# Reading substitutions in a minibinder for an S24/S26 peptidase

The starting design is an 81-residue minibinder modelled against an S24/S26 family peptidase from Terasakiella sp., whose sequence here may represent a single domain.

Target sequence: MFGLHILKIKGQSMVPTLHCGDFVLIKVAAAHRFYEVRDIVIIKRLGEAMMIKRIACRNSDGSYKLAGDNVDSIPKVDIGNVQQQQIVAKALIKLTPTGLCFL

Starting binder: QKKEDLEEIEKYMERMMKFIEKYAKKKQKKKKKKGSSFFGSSDEDSDELEELIKDLMAFYKGFKNNEDFRKEQFYLIEILQ

Backbone model:
């Protein structure tokens, strides 16, 4: 329709930016769109549940390194690089009791 | 769980619309005072924000007026850490 969807966050990897139970408005990824450092994206890799992470850097080959915002999350496990086609959406807005928060 | 989530989303969408209306009024007043001025370092950021607001207003109108649209826009997704 508009490529917009509402997701409910589960897990702790984006604390304090996003908490478990938060509702987030996301936009489905467009082909050929490049994402910027600090963008929050939703990722789907083969055999894995969807993840939400922040872009930490863009590699020279066009892939991205990702990180969760939570300093207490498990950074010891290398999430690896993701390819642009594995990014399925960008998070735009957190819905809040007072309105919204731009991400 | 999905039914409760839909009720919460309806409440938050109403609050979001109120915020968007306030934001649009403030931006309109700023344009009157200064004309077309930049907010930051690039026009891309301003154009993206205006496009997002336009999309959000259309999304809310669909969400408010169409029960099937409202149900289709919601997924419960487990996010791995």
């Amino acid at each position: 329709m508009f490529g917009l969807h509402i997701l409910k966050i589960k897990g702790q990897s984006m604390v304090p930016t996003l908490h478990c139970g938060d509702f987030v408005l996301i936009k489905v990824a467009a082909a050929h769109r490049f994402y910027e450092v600090r963008d929050i994206v939703i990722i789907k890799r083969l055999g894995e549940a969807m993840m939400i992470k922040r872009i930490a850097c863009r590699n020279s080959d066009g892939s991205y390194k990702l990180a969760g915002d939570n300093v207490d999350s498990i950074p010891k496990v290398d999430i690896g690089n993701v390819q642009q086609q594995q990014i399925v959406a960008k998070a735009l807005i957190k819905l809040t009791p007072t309105g919204l928060c731009f991400l | 769980q999905k039914k409760e989530d839909l009720e919460e989303i309806e409440k938050y969408m109403e609050r979001m619309m109120k915020f968007i209306e306030k934001y649009a009024k403030k931006k309109q007043k700023k344009k009157k005072k200064k004309g077309s001025s930049f907010f930051g370092s690039s026009d891309e950021d301003s154009d993206e924000l205006e496009e997002l607001i336009k999309d959000l207003m259309a999304f809310y109108k669909g969400f408010k007026n169409n029960e099937d649209f409202r149900k289709e826009q919601f997924y419960l997704i487990e996010i791995l850490q």

The binder's first two helices lie across a largely hydrophobic surface that includes target Ile6, Phe23, Leu25, Leu95 and Leu100. After a third helix, a short binder strand runs alongside the target strand containing Ile6 and Lys8, and the tail reaches target Lys53.

All structures and outcomes are computed rather than measured, with each effect drawn from a comparison of predicted interfaces. Every variant is made from, and compared with, the best design so far. Residues belong to the binder unless marked as the target's.

## Ile9Leu/Ile20Lys/Leu80Val

Problem: Is Ile9Leu/Ile20Lys/Leu80Val worth making?

Solution: Probably not; binding is predicted to fall, and the starting design stays. In the first helix, Ile9 touches target Ile6 and Phe23, and Ile20 touches target Leu100. In the tail, Leu80 meets target Met51. The variant cannot be placed reliably, so its contacts are unknown. A charged lysine may suit the leucine surface poorly, but any of the three substitutions could be responsible.

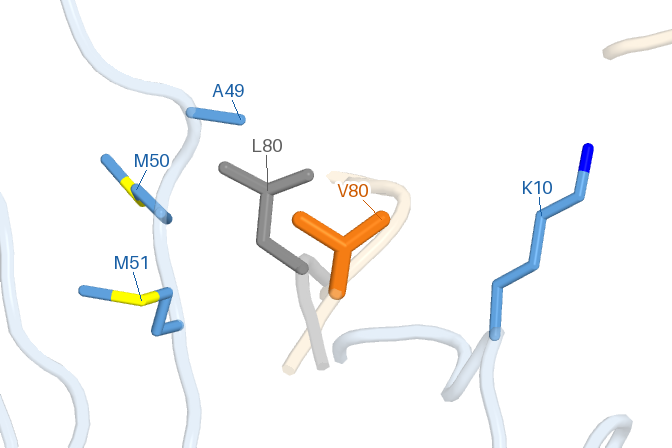
Leu80Val near target Lys10, Met50 and Met51, with the old side chain in gray, the new one in orange and target residues in blue. Throughout, dashed lines are the polar contacts of just the one model drawn; the text counts only contacts that most of the models share.

## Phe19Thr/Leu56Glu/Leu76Phe

Problem: True or false: Phe19Thr/Leu56Glu/Leu76Phe would favor binding.

Solution: False; it is predicted to disfavor binding strongly, and is dropped. Originally Phe19 rests on target Leu100, the second helix's Leu56 on target Leu25 and Ile93, and the strand's Leu76 on target Lys8. No dependable arrangement emerges for the variant. Burying a carboxylate among hydrocarbon side chains is costly, which makes Glu56 a plausible, though unisolated, cause.

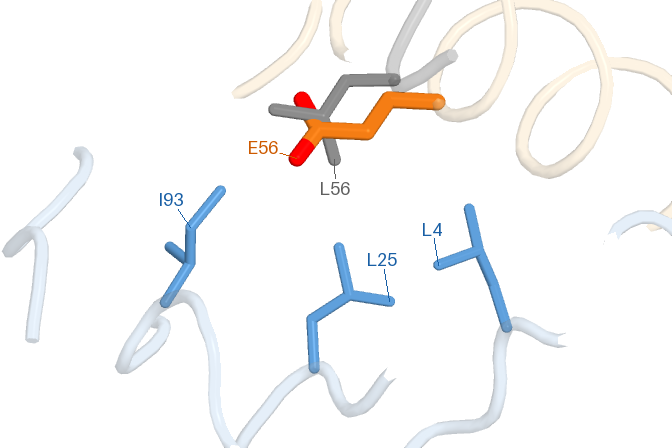
Leu56Glu beside target Leu4, Leu25 and Ile93.

## Phe19Met/Phe69Tyr/Phe74Tyr

Problem: If we introduce Phe19Met/Phe69Tyr/Phe74Tyr, should we expect the binder to improve?

Solution: No, expect no meaningful change; the starting design remains. Met19 keeps the contact with target Leu100 and adds target Gly99. In the third helix, Tyr69 loses target Met1, while on the strand Tyr74 gives up target Phe23 and only grazes target Ile6. Either these contacts matter little or the gains and losses cancel.

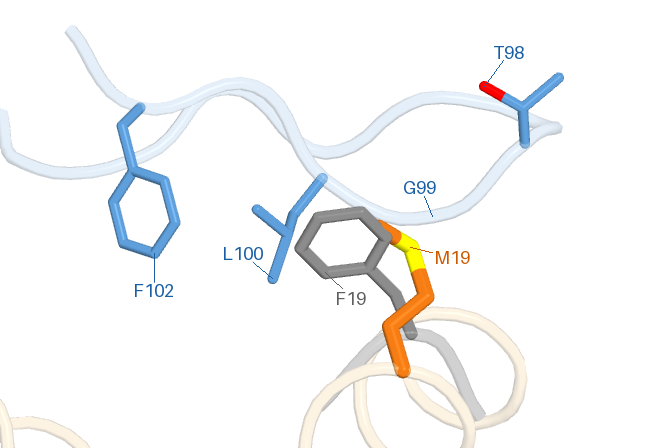
Phe19Met near target Gly99, Leu100 and Phe102.

## Arg15Pro/Met16Phe/Asp55Glu

Problem: Does binding survive Arg15Pro/Met16Phe/Asp55Glu intact?

Solution: Yes, it is predicted to stay about level, and the variant is not adopted. Pro15 loses the arginine's hydrogen bond to the backbone of target Pro97. Phe16 keeps target Leu100 and also reaches target Leu25, and Glu55 preserves the salt bridge to target Lys27. Proline usually strains a helix, so the phenylalanine's wider reach may be offsetting a cost.

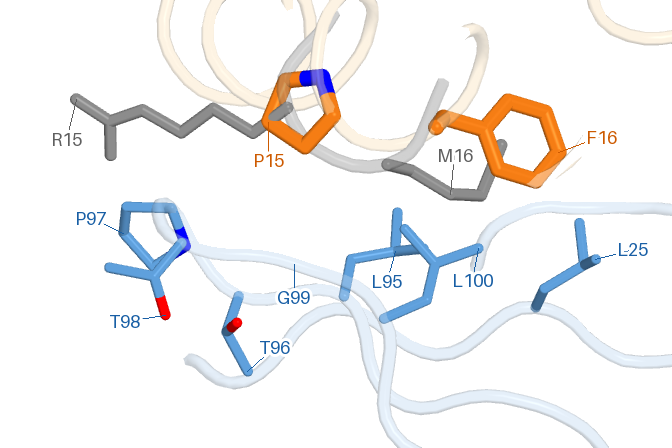
Arg15Pro and Met16Phe near target Leu25, Pro97 and Leu100.

## Gln73His/Tyr75Gln/Ile79Asp

Problem: Would Gln73His/Tyr75Gln/Ile79Asp be worthwhile?

Solution: Probably, yes. A gain in binding is predicted, and this becomes the best design so far. His73 keeps the backbone pairing with target Ile6, adds contacts with target Met1 and His5, and hydrogen-bonds to the backbone of target Leu4. Gln75 pairs with the backbone of target Lys8 as well as Ile6. Asp79 only brushes target Lys10 and Met50, whereas the isoleucine lay against target Lys10 and Ile52. Fuller strand pairing may explain the gain, though the three substitutions cannot be separated.

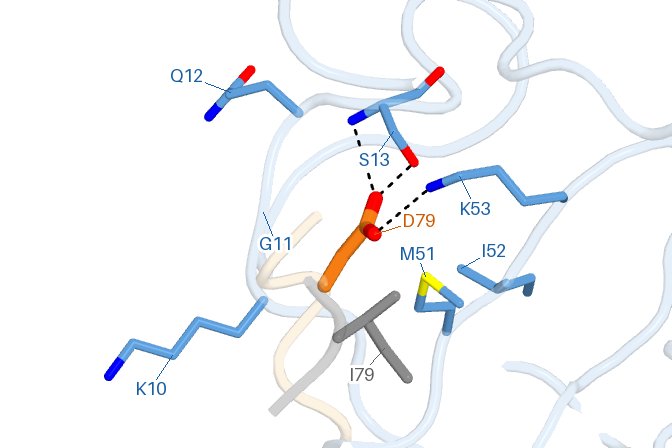
Ile79Asp near target Lys10, Ser13, Ile52 and Lys53.

## Asp79Glu

Problem: True or false: Asp79Glu would strengthen binding.

Solution: False; predicted binding is essentially unaffected, so Asp79 stays. The longer glutamate hydrogen-bonds to target Ser13 and forms a salt bridge with target Lys53, replacing the aspartate's faint contacts. These additions bring no evident benefit, perhaps because polar groups on a loop already interact well with water.

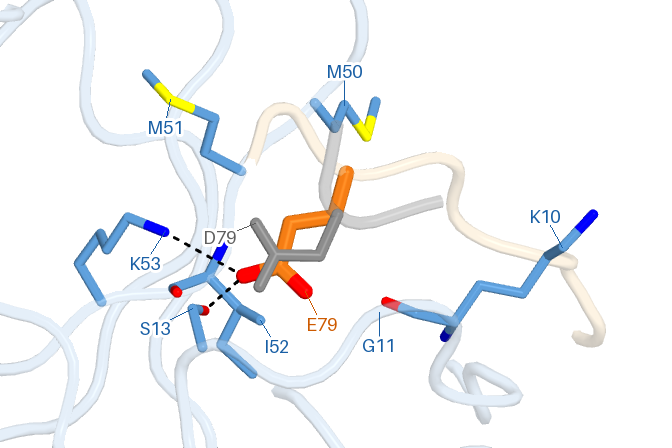
Asp79Glu near target Lys10, Ser13 and Lys53.

## Met13Ile/Phe59Ile/Glu72Tyr

Problem: Should we expect Met13Ile/Phe59Ile/Glu72Tyr to improve the binder?

Solution: No, expect a steep decline; the variant is discarded. Beforehand, Met13 touches target Ile6, Glu72 skims target His5, and Phe59 in the second helix spans target Leu4, Ile6 and Leu25. The variant's placement is too uncertain to read. Isoleucine may be unable to cover the patch that the ring fills, but that change is not tested alone.

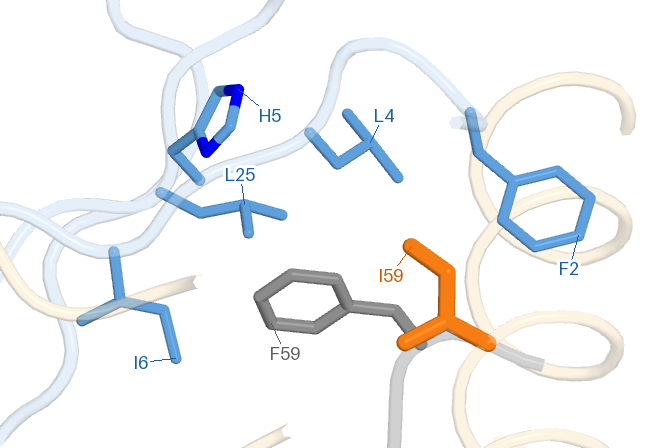
Phe59Ile beside target Leu4, Ile6 and Leu25.

## Asp5Glu/Arg15Phe

Problem: Does binding hold up under Asp5Glu/Arg15Phe?

Solution: No, it is predicted to weaken, and neither substitution is kept. Glu5 retains the aspartate's contact with target Phe23 and salt bridge to target Lys8. Phe15 lies against target Pro97 and Gly99 but cannot donate the arginine's hydrogen bond. That loss may contribute, although the Pro15 variant also lacks the bond and holds level, so the contacts do not settle the cause.

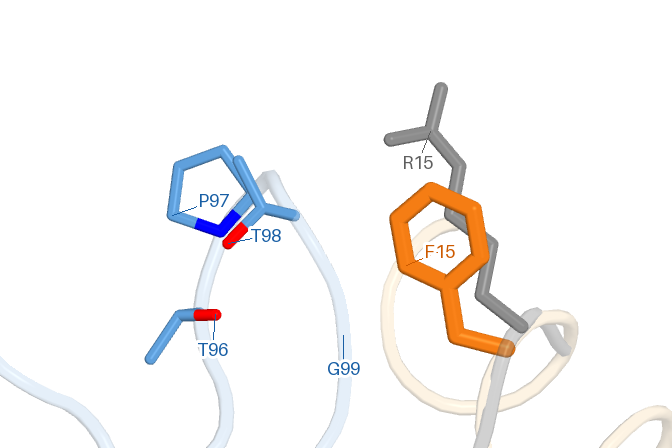
Arg15Phe beside target Thr96, Pro97 and Gly99.

## Tyr12Leu/Leu56Ile

Problem: Is Tyr12Leu/Leu56Ile worth introducing?

Solution: Probably, yes; binding is predicted to rise, and both substitutions are carried forward. Leu12 touches the same target residues as the tyrosine: Phe23, Leu95, Thr96 and Pro97. Ile56 likewise keeps target Leu25. Farther away, Ile77 gains target Met51 and Asp79 gains target Ile52. The new side chains may seat the helices better on this nonpolar surface, but their unchanged partners do not explain the gain.

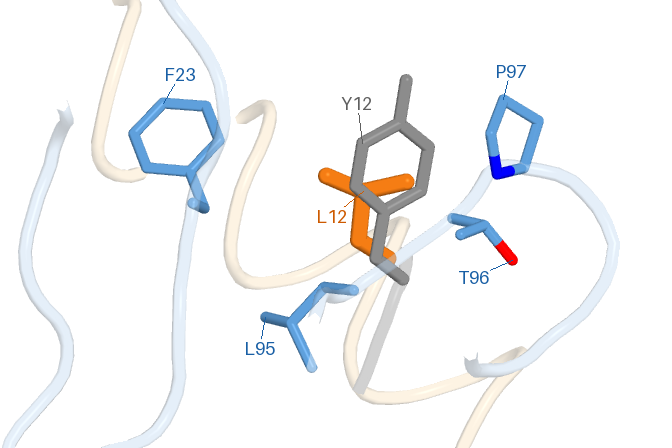
Tyr12Leu among target Phe23, Leu95, Thr96 and Pro97.

## Glu48Leu

Problem: True or false: Glu48Leu would favor binding.

Solution: False; no real effect is predicted, and Glu48 stays. Neither side chain at this second-helix position makes a lasting contact with the target, so the added hydrophobic surface apparently has nothing to cover. Ile77 loses target Ile42 and Met51 without an evident penalty.

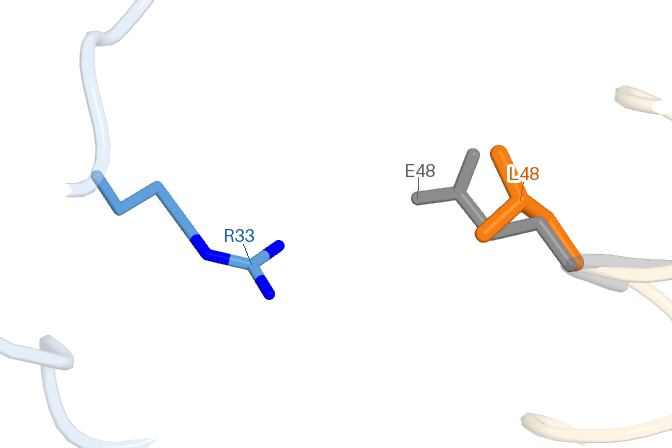
Glu48Leu with target Arg33.

## Leu52Val/Phe69Trp

Problem: If we introduce Leu52Val/Phe69Trp, should the binder improve?

Solution: No, expect a large decline; the pair is set aside. Val52, like the leucine, only grazes target Leu92, and position 69 has no stable partner before or after. Elsewhere, Phe59 loses target His5 and Ile77 loses target Ile42 and Met51, while Ile56 and Gln81 gain contacts. The substituted residues' contacts do not explain the drop. Valine's weaker preference for helices is one possible factor.

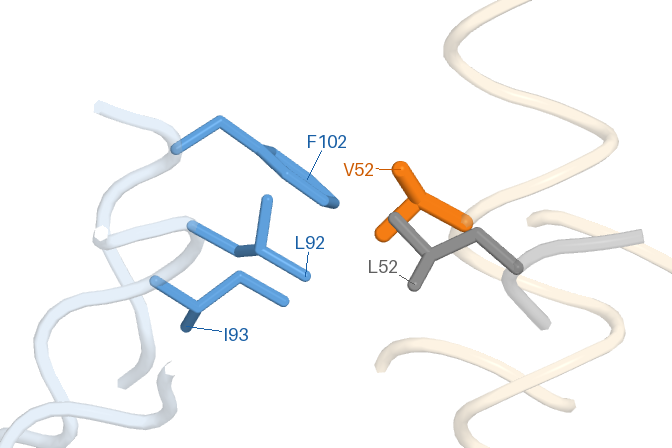
Leu52Val near target Leu92, Ile93 and Phe102.

## Ser36Gly

Problem: Does binding come through Ser36Gly intact?

Solution: Yes, it is predicted to be intact but no better, so Ser36 remains. This position lies in the loop between the first two helices, and neither residue engages the target. Glycine's extra flexibility appears to matter little this far from the interface.

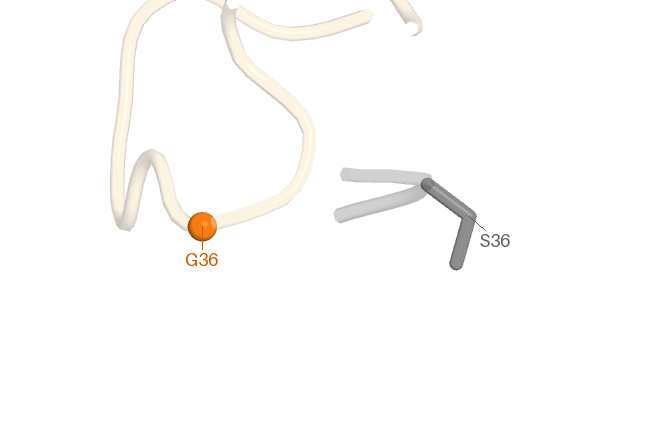
Ser36Gly with the old binder laid onto the new pose and no target residue close enough to draw.

## Leu52Arg/Phe74Gly

Problem: Is there a case for Leu52Arg/Phe74Gly?

Solution: Probably not; binding is predicted to fall, and the pair is rejected. Arg52 goes beyond the leucine's light touch, hydrogen-bonding to the backbones of target Leu92 and Leu103. Gly74, however, loses the ring's contacts with target Ile6, Lys8 and Phe23. The binder shifts, bringing Glu48 near the like-charged target Asp39. Removing the ring and loosening the strand may outweigh the new bonds, though both variants that replace Leu52 fare worse.

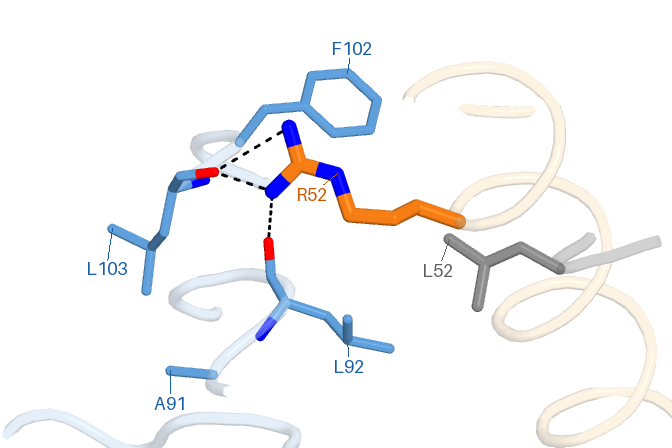
Leu52Arg near target Leu92, Phe102 and Leu103.

## Met16Thr/Asp79Glu

Problem: True or false: Met16Thr/Asp79Glu would help binding.

Solution: False; it is predicted to hinder binding and is not kept. Thr16 still touches target Leu95 and Leu100, but is smaller and more polar than methionine. In the best design so far, Asp79 now bonds to target Ser13 and Lys53 and pairs with the backbone of target Lys10. Glu79 keeps the side-chain bonds but loses that pairing, and Ile77 sheds several contacts. Since Asp79Glu alone is neutral in an earlier design, suspicion leans toward Thr16, though the setting has changed.

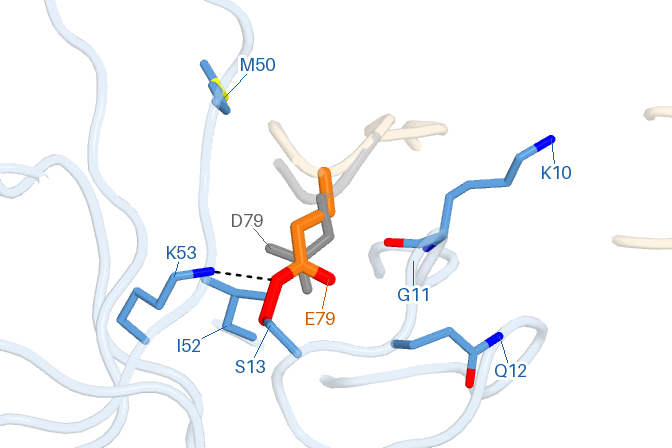
Asp79Glu near target Lys10, Ser13, Ile52 and Lys53.

## Leu76Thr

Problem: Should we expect a better binder from Leu76Thr?

Solution: Yes, improvement is expected, and this becomes the best design so far. The leucine touches only target Lys8, whereas threonine touches target Lys8 and Lys10. Threonine favors strands, and its small polar side chain plausibly suits a place between two lysines. Because this substitution stands alone, the predicted gain can be credited to it.

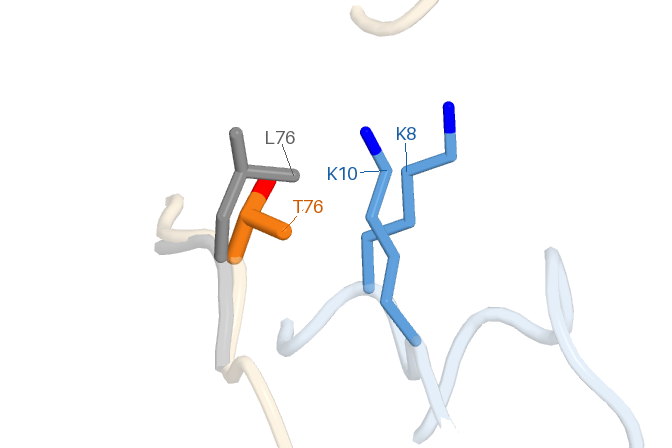
Leu76Thr beside target Lys8 and Lys10.

## Phe63Trp/Ile77Leu

Problem: Does binding survive Phe63Trp/Ile77Leu intact?

Solution: Yes, and it is predicted to improve, so both are carried forward. In the second helix, the larger Trp63 settles against target Ile6, which the phenylalanine hardly reaches. Leu77 keeps the backbone pairing with target Lys8 and Lys10 and the contacts with target Leu7 and Met50, while trading target Ile9 and Met51 for Ile42 and Ile52. Better hydrophobic filling at either site could account for the gain.

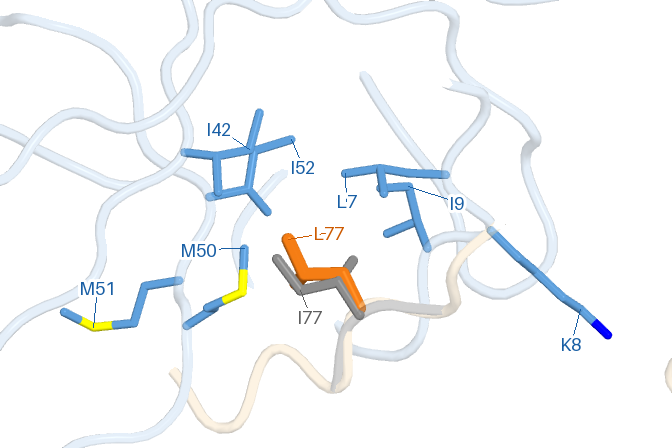
Ile77Leu among target Leu7, Ile42, Met50 and Ile52.

## Asp5Phe

Problem: Would Asp5Phe be worth making?

Solution: Probably not; binding is predicted to fall sharply, and Asp5 stays. Phenylalanine still touches target Lys8 and Phe23 but cannot form the salt bridge with the lysine, and nearby Ile9 loses target Ile6. Charge pairing therefore seems valuable here. The earlier Glu5 variant keeps the bridge and still declines, but it also carries Arg15Phe.

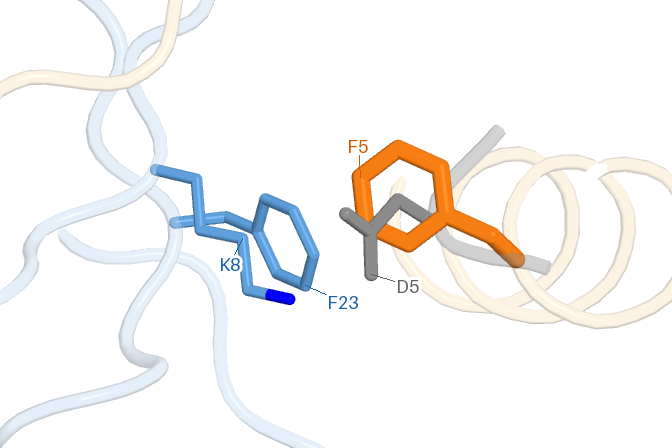
Asp5Phe beside target Lys8 and Phe23.

## Arg15Ile/His73Tyr

Problem: True or false: Arg15Ile/His73Tyr would favor binding.

Solution: False; it is predicted to disfavor binding markedly, and is dropped. Ile15 touches target Pro97 without the arginine's hydrogen bond. Tyr73 keeps the histidine's contacts with target His5 and Ile6 and adds target Met1. Meanwhile Phe59 loses target His5, Thr76 loses target Lys10, and Leu77 loses target Ile42. The bulkier ring may disturb the strand's seating, but the two substitutions' effects cannot be told apart.

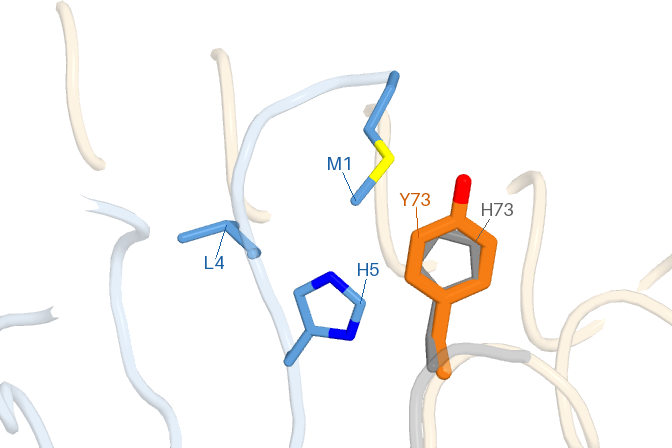
His73Tyr near target Met1, Leu4 and His5.

## The resulting design

The best design overall carries Tyr12Leu/Leu56Ile/Phe63Trp/Gln73His/Tyr75Gln/Leu76Thr/Ile77Leu/Ile79Asp. It is predicted to bind far better than the starting design, and its interface is modelled with confidence.

Final binder: QKKEDLEEIEKLMERMMKFIEKYAKKKQKKKKKKGSSFFGSSDEDSDELEELIKDIMAFYKGWKNNEDFRKEHFQTLEDLQ

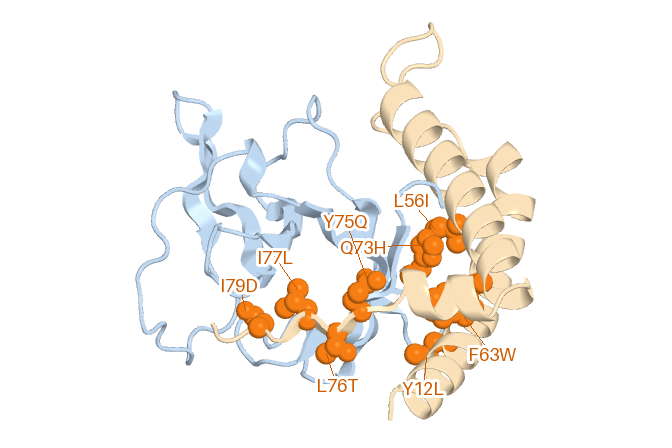
The whole final complex, with the target in pale blue, the binder in pale orange and side chains that differ from the start as orange spheres.

## What this target wants from a binder

The predictions favor a strand paired with the backbone of target Ile6, Lys8 and Lys10, here supplied by His73, Gln75, Leu77 and Asp79. Along it, they favor a small polar threonine at 76 beside the target's lysines, and hydrophobic residues at 74 and 77.

On the helices, they favor nonpolar cover for target Ile6, Phe23, Leu25, Leu95 and Leu100: leucine at 12, isoleucine at 56, sizeable hydrophobic side chains at 16 and 19, and aromatic rings at 59 and 63. Most of this evidence comes from combined substitutions. Around that surface, the favored design pairs acidic residues at 5, 55 and 79 with target Lys8, Lys27 and Lys53, and keeps Arg15 at the backbone of target Pro97.

The clearest thing to avoid is trading Asp5 for a hydrophobic ring. Less directly, the predictions argue against charged or small polar residues on the hydrophobic face, against shrinking Phe59 or Phe74, and against replacing Leu52. The substitutions at 36 and 48, which make no steady target contact, offer no predicted benefit.